# Minibinder variants against a Streptomyces SsgA family regulator

Target, an SsgA family sporulation/cell division regulator: MSVVEQYTRAHIVTDAEDDPDAVRVVLRYDPDADPLSVQVGLPGPAEWTFSRSLLEDGLRAPAESGDVRVWPCGRVQAVLEFHSPEGVDVVQFDVKSLTRFLLRTYTAEPVRN

Starting binder, 78 residues: SRAREAILKAIETGDADVIYKELLRQYVRDLRAAGGSPEERDAVSLRYEKYMAEVGKLFARQPPPEAAEKFRAWLLQQ

Computed backbone of the complex, before any changes:
């Protein structure tokens, strides 16, 4: 079984008025470790693990589980929020990038028990 | 202020992307002000979820007749 890694551009939303450049984010799915979860690697050491179903649900309507919230933001973008005691990272993705990643995870799935 | 004026102009020009961008900026500002309080973060999130839903109605193919007035009224209270 193969690990799915997808590098994509996203925007970390800040309260500043400038428009910072896109950052590279890693989307990861390792079906051998946990076939029900996905990972998001933000710049720096932060990596977040959450259920793939949360990502699926959040692309249709606002959804939340644990420290992660996912919601659509217009027709072509979605927001992922990562909550910690230090603050919240609000990250904006193109829906097409997230959908392509999900499709790749489905082809990498093991046979279900 | 300047964010409000940009949003009001975007309503007139039909530019939803400007509205979403300004609301996201304000959302992050309010989340930062809530600090580490889970209750305050939840309140901010619920408020902005409502605002984003109203923007979606405003730019729907057949918007409710009161969508623009409702959104402008909310904006002026900020």
């Amino acid at each position: 079984m193969s690990v799915v890694e997808q590098y994509t551009r996203a925007h970390i939303v800040t309260d500043a008025e400038d428009d910072p450049d896109a950052v590279r984010v890693v989307l990861r799915y390792d079906p051998d470790a946990d076939p029900l979860s996905v990972q998001v690697g933000l710049p720096g050491p932060a990596e977040w693990t959450f259920s793939r179903s949360l990502l699926e649900d959040g692309l249709r309507a606002p959804a939340e589980s644990g420290d992660v919230r996912v919601w659509p933001c217009g027709r072509v973008q979605a927001v992922l929020e990562f909550h910690s005691p230090e603050g919240v990272d609000v990250v904006q993705f193109d829906v097409k990038s997230l959908t392509r990643f999900l499709l790749r995870t489905y082809t990498a799935e093991p046979v279900r028990n | 202020s300047r964010a409000r004026e940009a949003i009001l102009k975007a309503i007139e020009t039909g530019d939803a992307d400007v509205i979403y961008k300004e609301l996201l900026r304000q959302y992050v500002r309010d989340l930062r002000a809530a600090g580490g309080s889970p209750e305050e973060r939840d309140a901010v999130s619920l408020r902005y979820e409502k605002y984003m839903a109203e923007v979606g109605k405003l730019f729907a193919r057949q918007p409710p007749p009161e969508a623009a007035e409702k959104f402008r009224a909310w904006l002026l209270q900020q």

The target site is a sheet with a nonpolar patch around W71, V79 and V90, extended by loop residues V13 and C73. Charged E64, R69 and E81 and an acidic loop from D15 to D19 border it. The binder meets this surface with helices 2 and 3.

All structures and binding outcomes here are computed rather than measured. Each candidate is made from, and compared with, the best design so far, called the template.

## R25K

Against the target, R25K makes for an essentially unchanged binder in the prediction. On helix 2, arginine lies against target D15, A16 and E17, whereas lysine only grazes that loop, suggesting that close contact here is dispensable. The template stays.

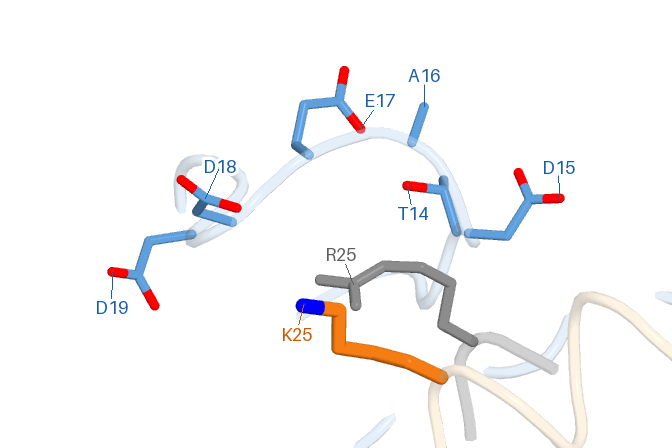
R25K, with the old side chain gray, the new one orange and target residues T14 through D19 blue. These views use one predicted model apiece and draw its polar contacts as dashes; the text follows the consensus of the predictions, so the two can differ.

## R25L and Y27W

Predicted engagement of the target wanes sharply with R25L and Y27W. In the template, binder R25 meets the acidic loop, while Y27 rests on target W71 and hydrogen-bonds to target E81. The candidate has no reliable pose, so contacts cannot show which mutation is responsible.

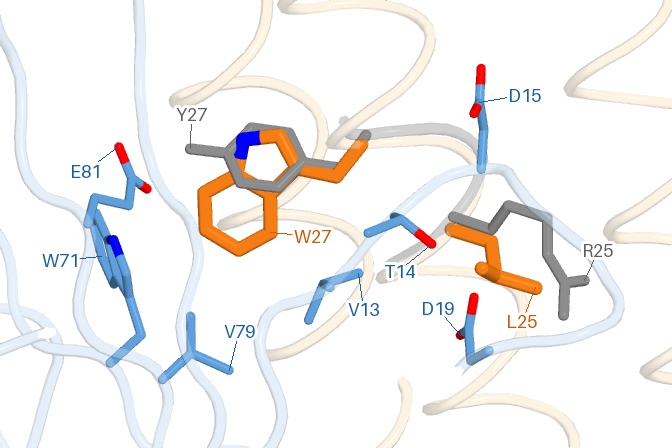
R25L and Y27W near target D15, W71 and E81.

## E49R

The binder with E49R should bind more avidly than the template. This helix 3 position still touches target P62, but its salt bridge with target R69 becomes a like-charge pairing. Binder D42 and S45 now bond to R69, so freeing that target arginine may outweigh the repulsion. E49R is carried forward.

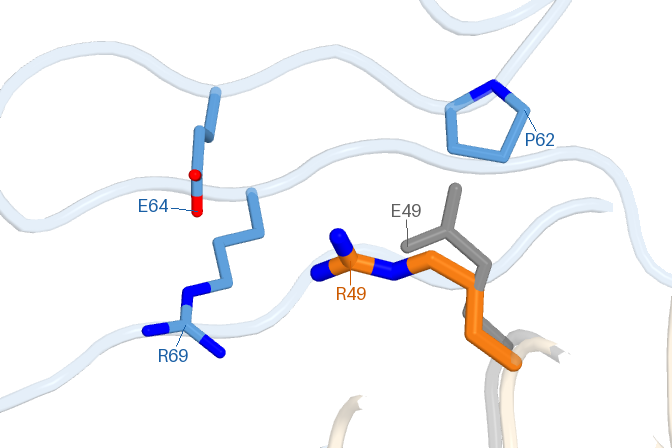
E49R with target P62, E64 and R69.

## G56N

The G56N variant's modelled binding outperforms the template's. Glycine, further along helix 3, has no steady contact, whereas asparagine hydrogen-bonds to the backbone of target P72 and G74. The amide probably adds an anchor, although binder R49 leaves target P62. G56N is kept.

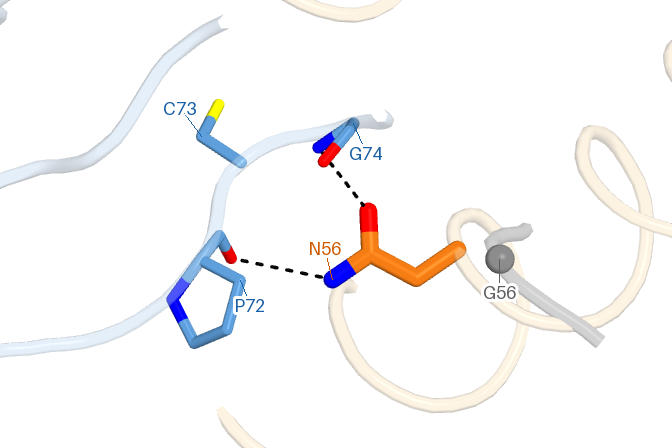
G56N beside target P72, C73 and G74.

## Y27M

Computationally, the binder carrying Y27M binds favorably compared with the template. Methionine gives up tyrosine's hydrogen bond to target E81, still touches target W71 and E81, and reaches V90. A flexible nonpolar chain may fit this patch better.

Binder S45 now bonds to target E81 and binder R49 meets target W71, while binder L24 and R29 lose target C73 and D15, respectively. Y27M joins the template.

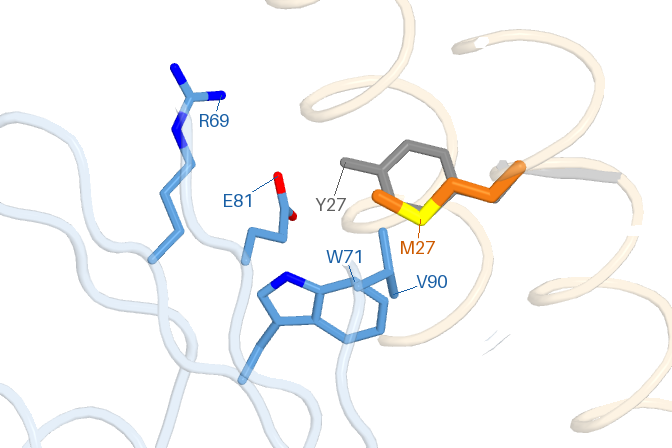
Y27M among target R69, W71, E81 and V90.

## R32K and Q77R

Engineered into the template, R32K and Q77R preserve predicted binding. Lysine on helix 2 retains arginine's salt bridge to target D15, though binder R25 loses its hydrogen bond to that residue's backbone. Position 77, on helix 4, has no steady target contact before or after. Neither mutation is kept.

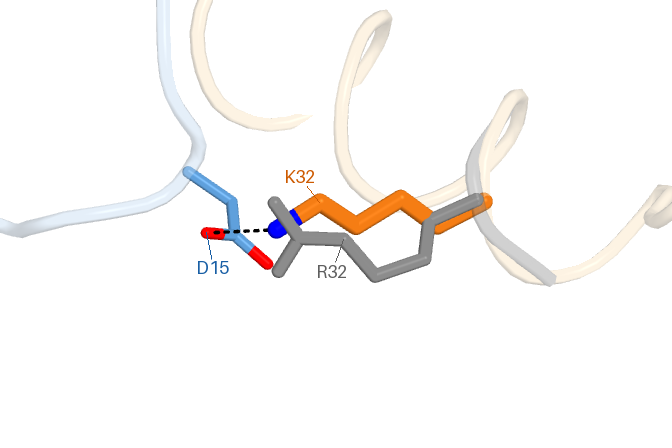
R32K beside target D15.

## R32K

R32K alone is also predicted to leave binding about unchanged. The salt bridge to target D15 again persists and binder R25 again loses its backbone bond. Either positive side chain appears to serve, and the template retains arginine.

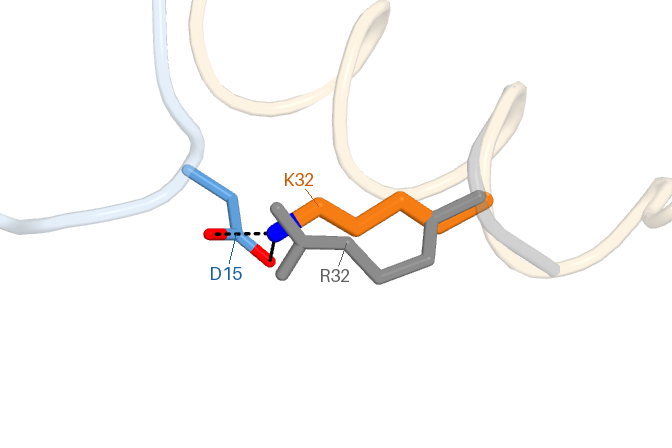
R32K with target D15.

## L24R and R25E

Modelled engagement falls steeply with L24R and R25E. Binder L24 normally sits against target V13, W71 and V79, with binder R25 on the acidic loop. No dependable pose emerges for the candidate. Arginine may fit the nonpolar patch poorly, or glutamate may repel the loop, but the effects are not separated.

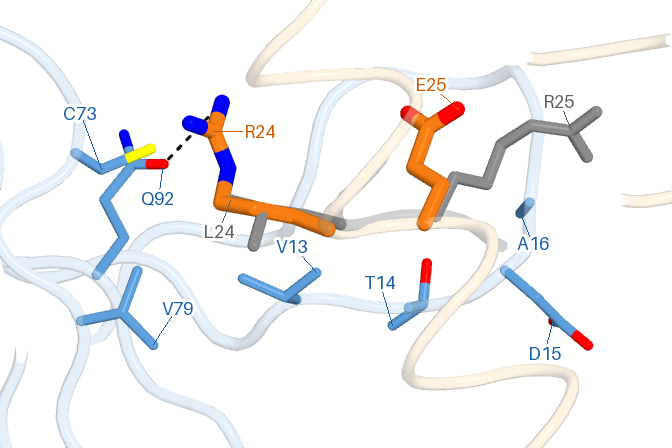
L24R and R25E near target V13, D15 and V79.

## R49Q and M52V

With R49Q and M52V, the binder should hold the target more avidly than the template does. Glutamine stays on target W71 and hydrogen-bonds to E81, giving up target P62 and a salt bridge to E64 but escaping the like charge of R69. Valine, like methionine, touches target W71 and C73. Binder L24 regains target C73, and binder D42 approaches the like-charged target E64.

A neutral amide plausibly suits these mixed charges, though neither mutation can be credited alone. Both are carried forward.

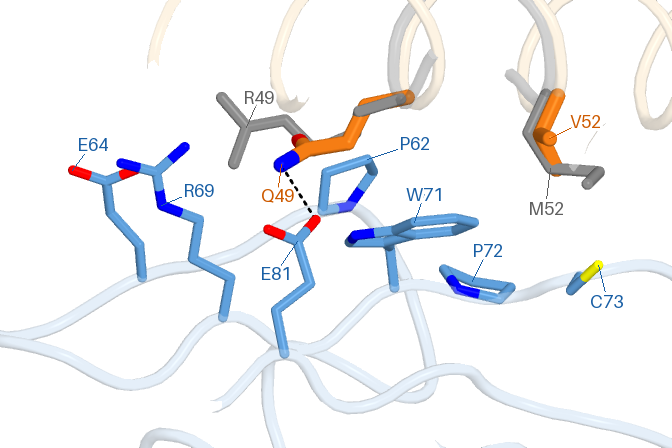
R49Q and M52V with target E64, R69, W71, C73 and E81.

## L24K and R25M

The predicted binding of the L24K and R25M variant parallels the template's. Lysine keeps target V13 and C73, loses W71 and V79, and hydrogen-bonds to Q92. Methionine stays on the acidic loop without arginine's backbone bond. Binder M27 leaves target V90, while binder K21 bonds to the backbone of target E17. New polar contacts may offset the lost packing, and the template stands.

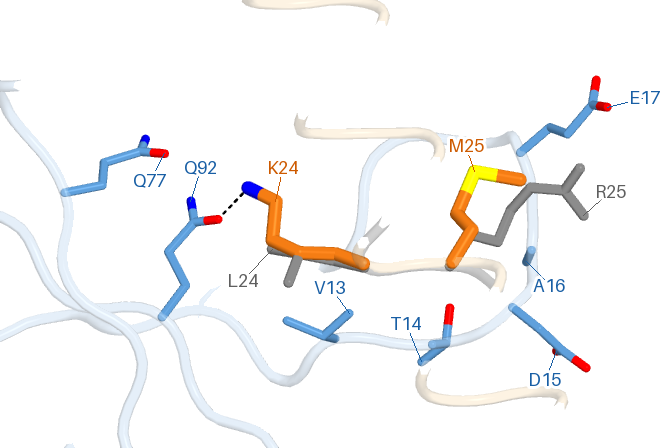
L24K and R25M near target V13, D15, E17 and Q92.

## D42L

Computationally, the D42L candidate binds comparably to the template. Leucine on helix 3 only brushes target R69 and H83, removing both a salt bridge to R69 and a like-charge approach to target E64. These effects may cancel. Binder L46 and Q49 also take up target R69, with Q49 releasing target E81. D42L is not kept.

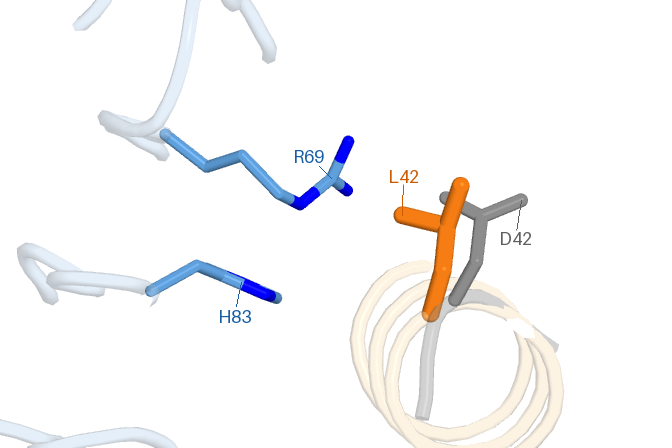
D42L beside target R69 and H83.

## Y20W and L24T

Together, Y20W and L24T greatly loosen predicted binding. Tryptophan on helix 2 covers target C73 and G74 as tyrosine does. Threonine loses leucine's contact with target W71 and scarcely reaches V13, C73 and V79, while binder M27 loses target V90. Poorer filling of the nonpolar patch is a likely cause, though tryptophan may contribute.

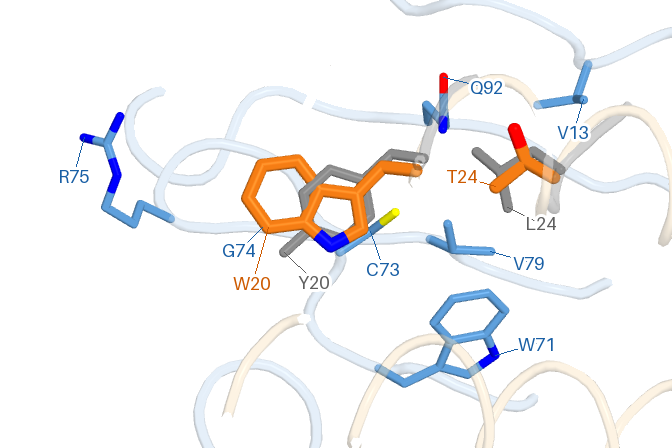
Y20W and L24T among target V13, W71, C73, G74 and V79.

## K21H and R25V

K21H with R25V makes for much the same binder in the model. Histidine on helix 2 loses lysine's salt bridge to target D19, and valine keeps only target D15 of arginine's loop partners. This edge of the interface seems forgiving, and the template stays.

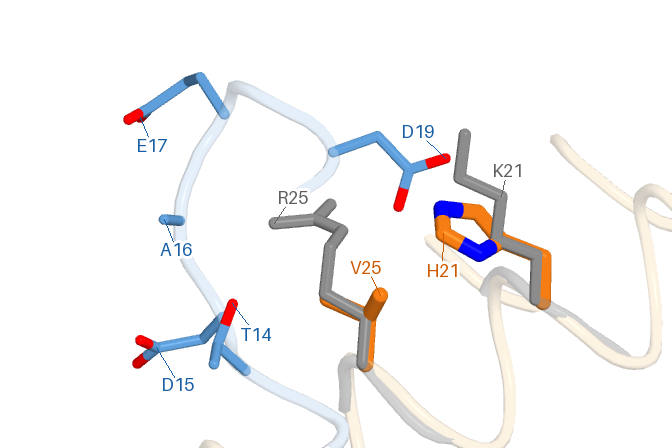
K21H and R25V near target D15, A16, E17 and D19.

## R25K and D42W

Predicted engagement persists about unchanged with R25K and D42W. Lysine's loop contacts narrow to target D15. Tryptophan replaces aspartate's salt bridge by lying across target E64, R69 and H83, and binder Q49 shifts its hydrogen bond from target E81 to R69. Added packing may balance the lost bonds. Neither mutation is kept.

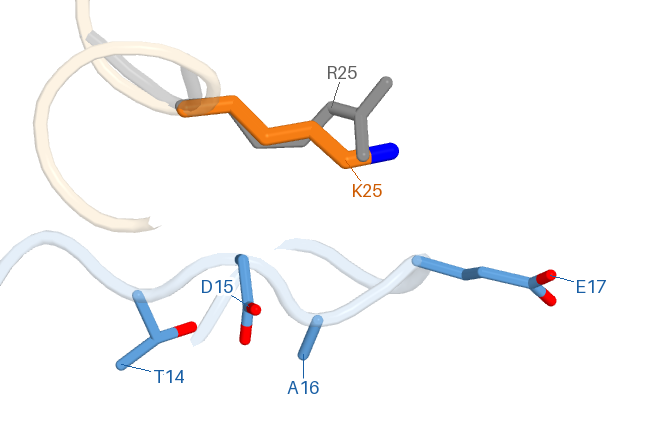
R25K beside target T14 through E17.

## R41F

The binder with R41F should bind about as avidly as the template. On helix 3, arginine hydrogen-bonds to the backbone of target S84 and P85. Phenylalanine loses those bonds but keeps target G87 and V88 and adds E86, apparently an even trade. The template retains arginine.

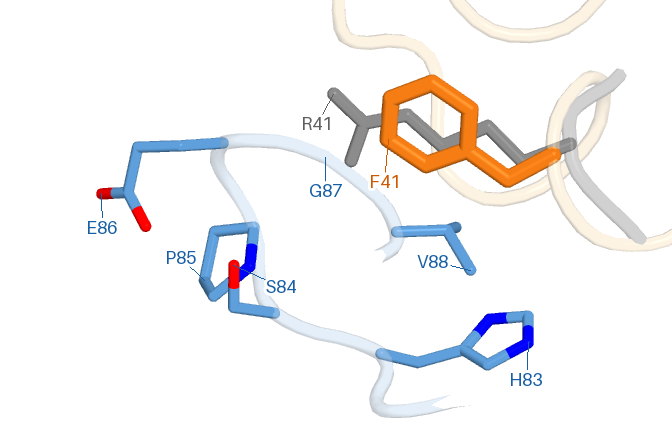
R41F with target H83 through V88.

## V28Y

The V28Y variant's computed binding is on a par with the template's. Tyrosine on helix 2 keeps target V13 and T14 but exchanges V90 for D15. Binder R29 gains a salt bridge to target D15, perhaps compensating as binder L24 and R25 lose target C73 and E17, respectively. Valine stays.

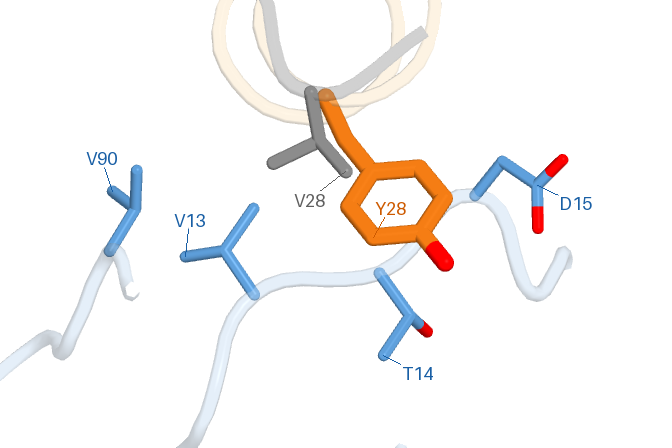
V28Y among target V13, T14, D15 and V90.

## K21L and D42A

Computationally, the binder carrying K21L and D42A binds unfavorably compared with the template. The salt bridges to target D19 and R69 both disappear. Leucine merely skims target Q92, and alanine bonds to target R69 only through its own backbone. Other candidates tolerate losing either bridge, so the cost may come from losing both with little packing in return.

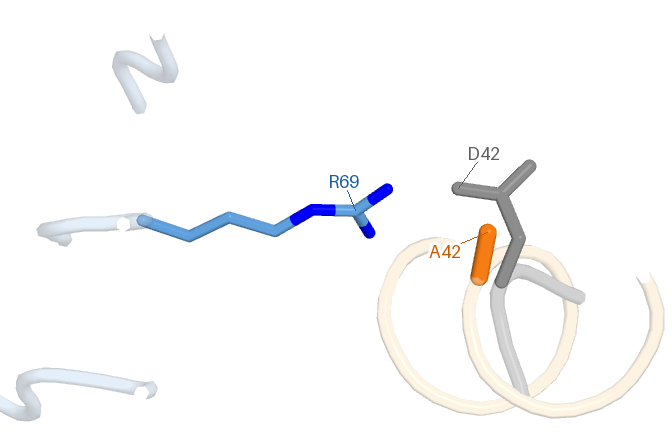
D42A beside target R69.

## The final design

The best design carries Y27M, E49Q, M52V and G56N, and is predicted to bind far better than the start.

Final sequence: SRAREAILKAIETGDADVIYKELLRQMVRDLRAAGGSPEERDAVSLRYQKYVAEVNKLFARQPPPEAAEKFRAWLLQQ

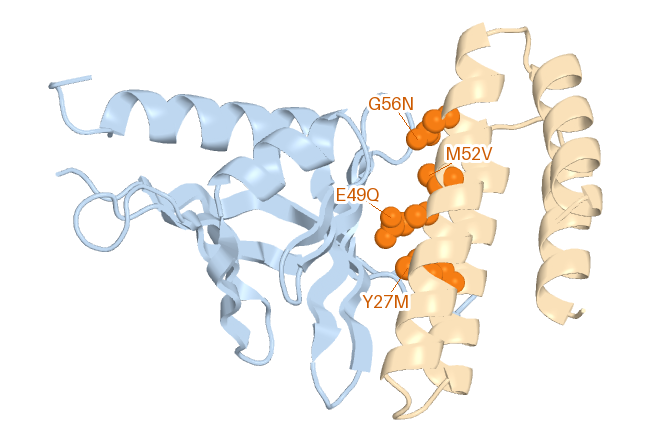
The final complex, with the target pale blue, the binder pale orange and the side chains that differ from the start as orange spheres.

## What this target wants from a binder

The predictions favor nonpolar coverage of the patch around target W71, supplied by binder L24, flexible M27 and V52, with Y20, V28 and L31 alongside. They also favor neutral amides on helix 3: binder N56 for the backbone of target P72 and G74, and Q49, tested only with V52, for the mixed charges near target E81. Binder S45 adds hydrogen bonds to target R69 and E81.

Positive side chains at binder 21, 25 and 32 complement the acidic loop, although each tolerates some substitution, as do positions 28, 41 and 42.

The predictions disfavor removing both salt bridges through K21L with D42A. They weigh most heavily against Y20W with L24T, L24R with R25E, and R25L with Y27W. Each of those pairs alters binder 24 or 27, which suggests avoiding a short polar residue or arginine at 24 and extra bulk at 27. Charge at 24 is not ruled out, since lysine, paired with R25M, reaches target Q92 and maintains predicted binding.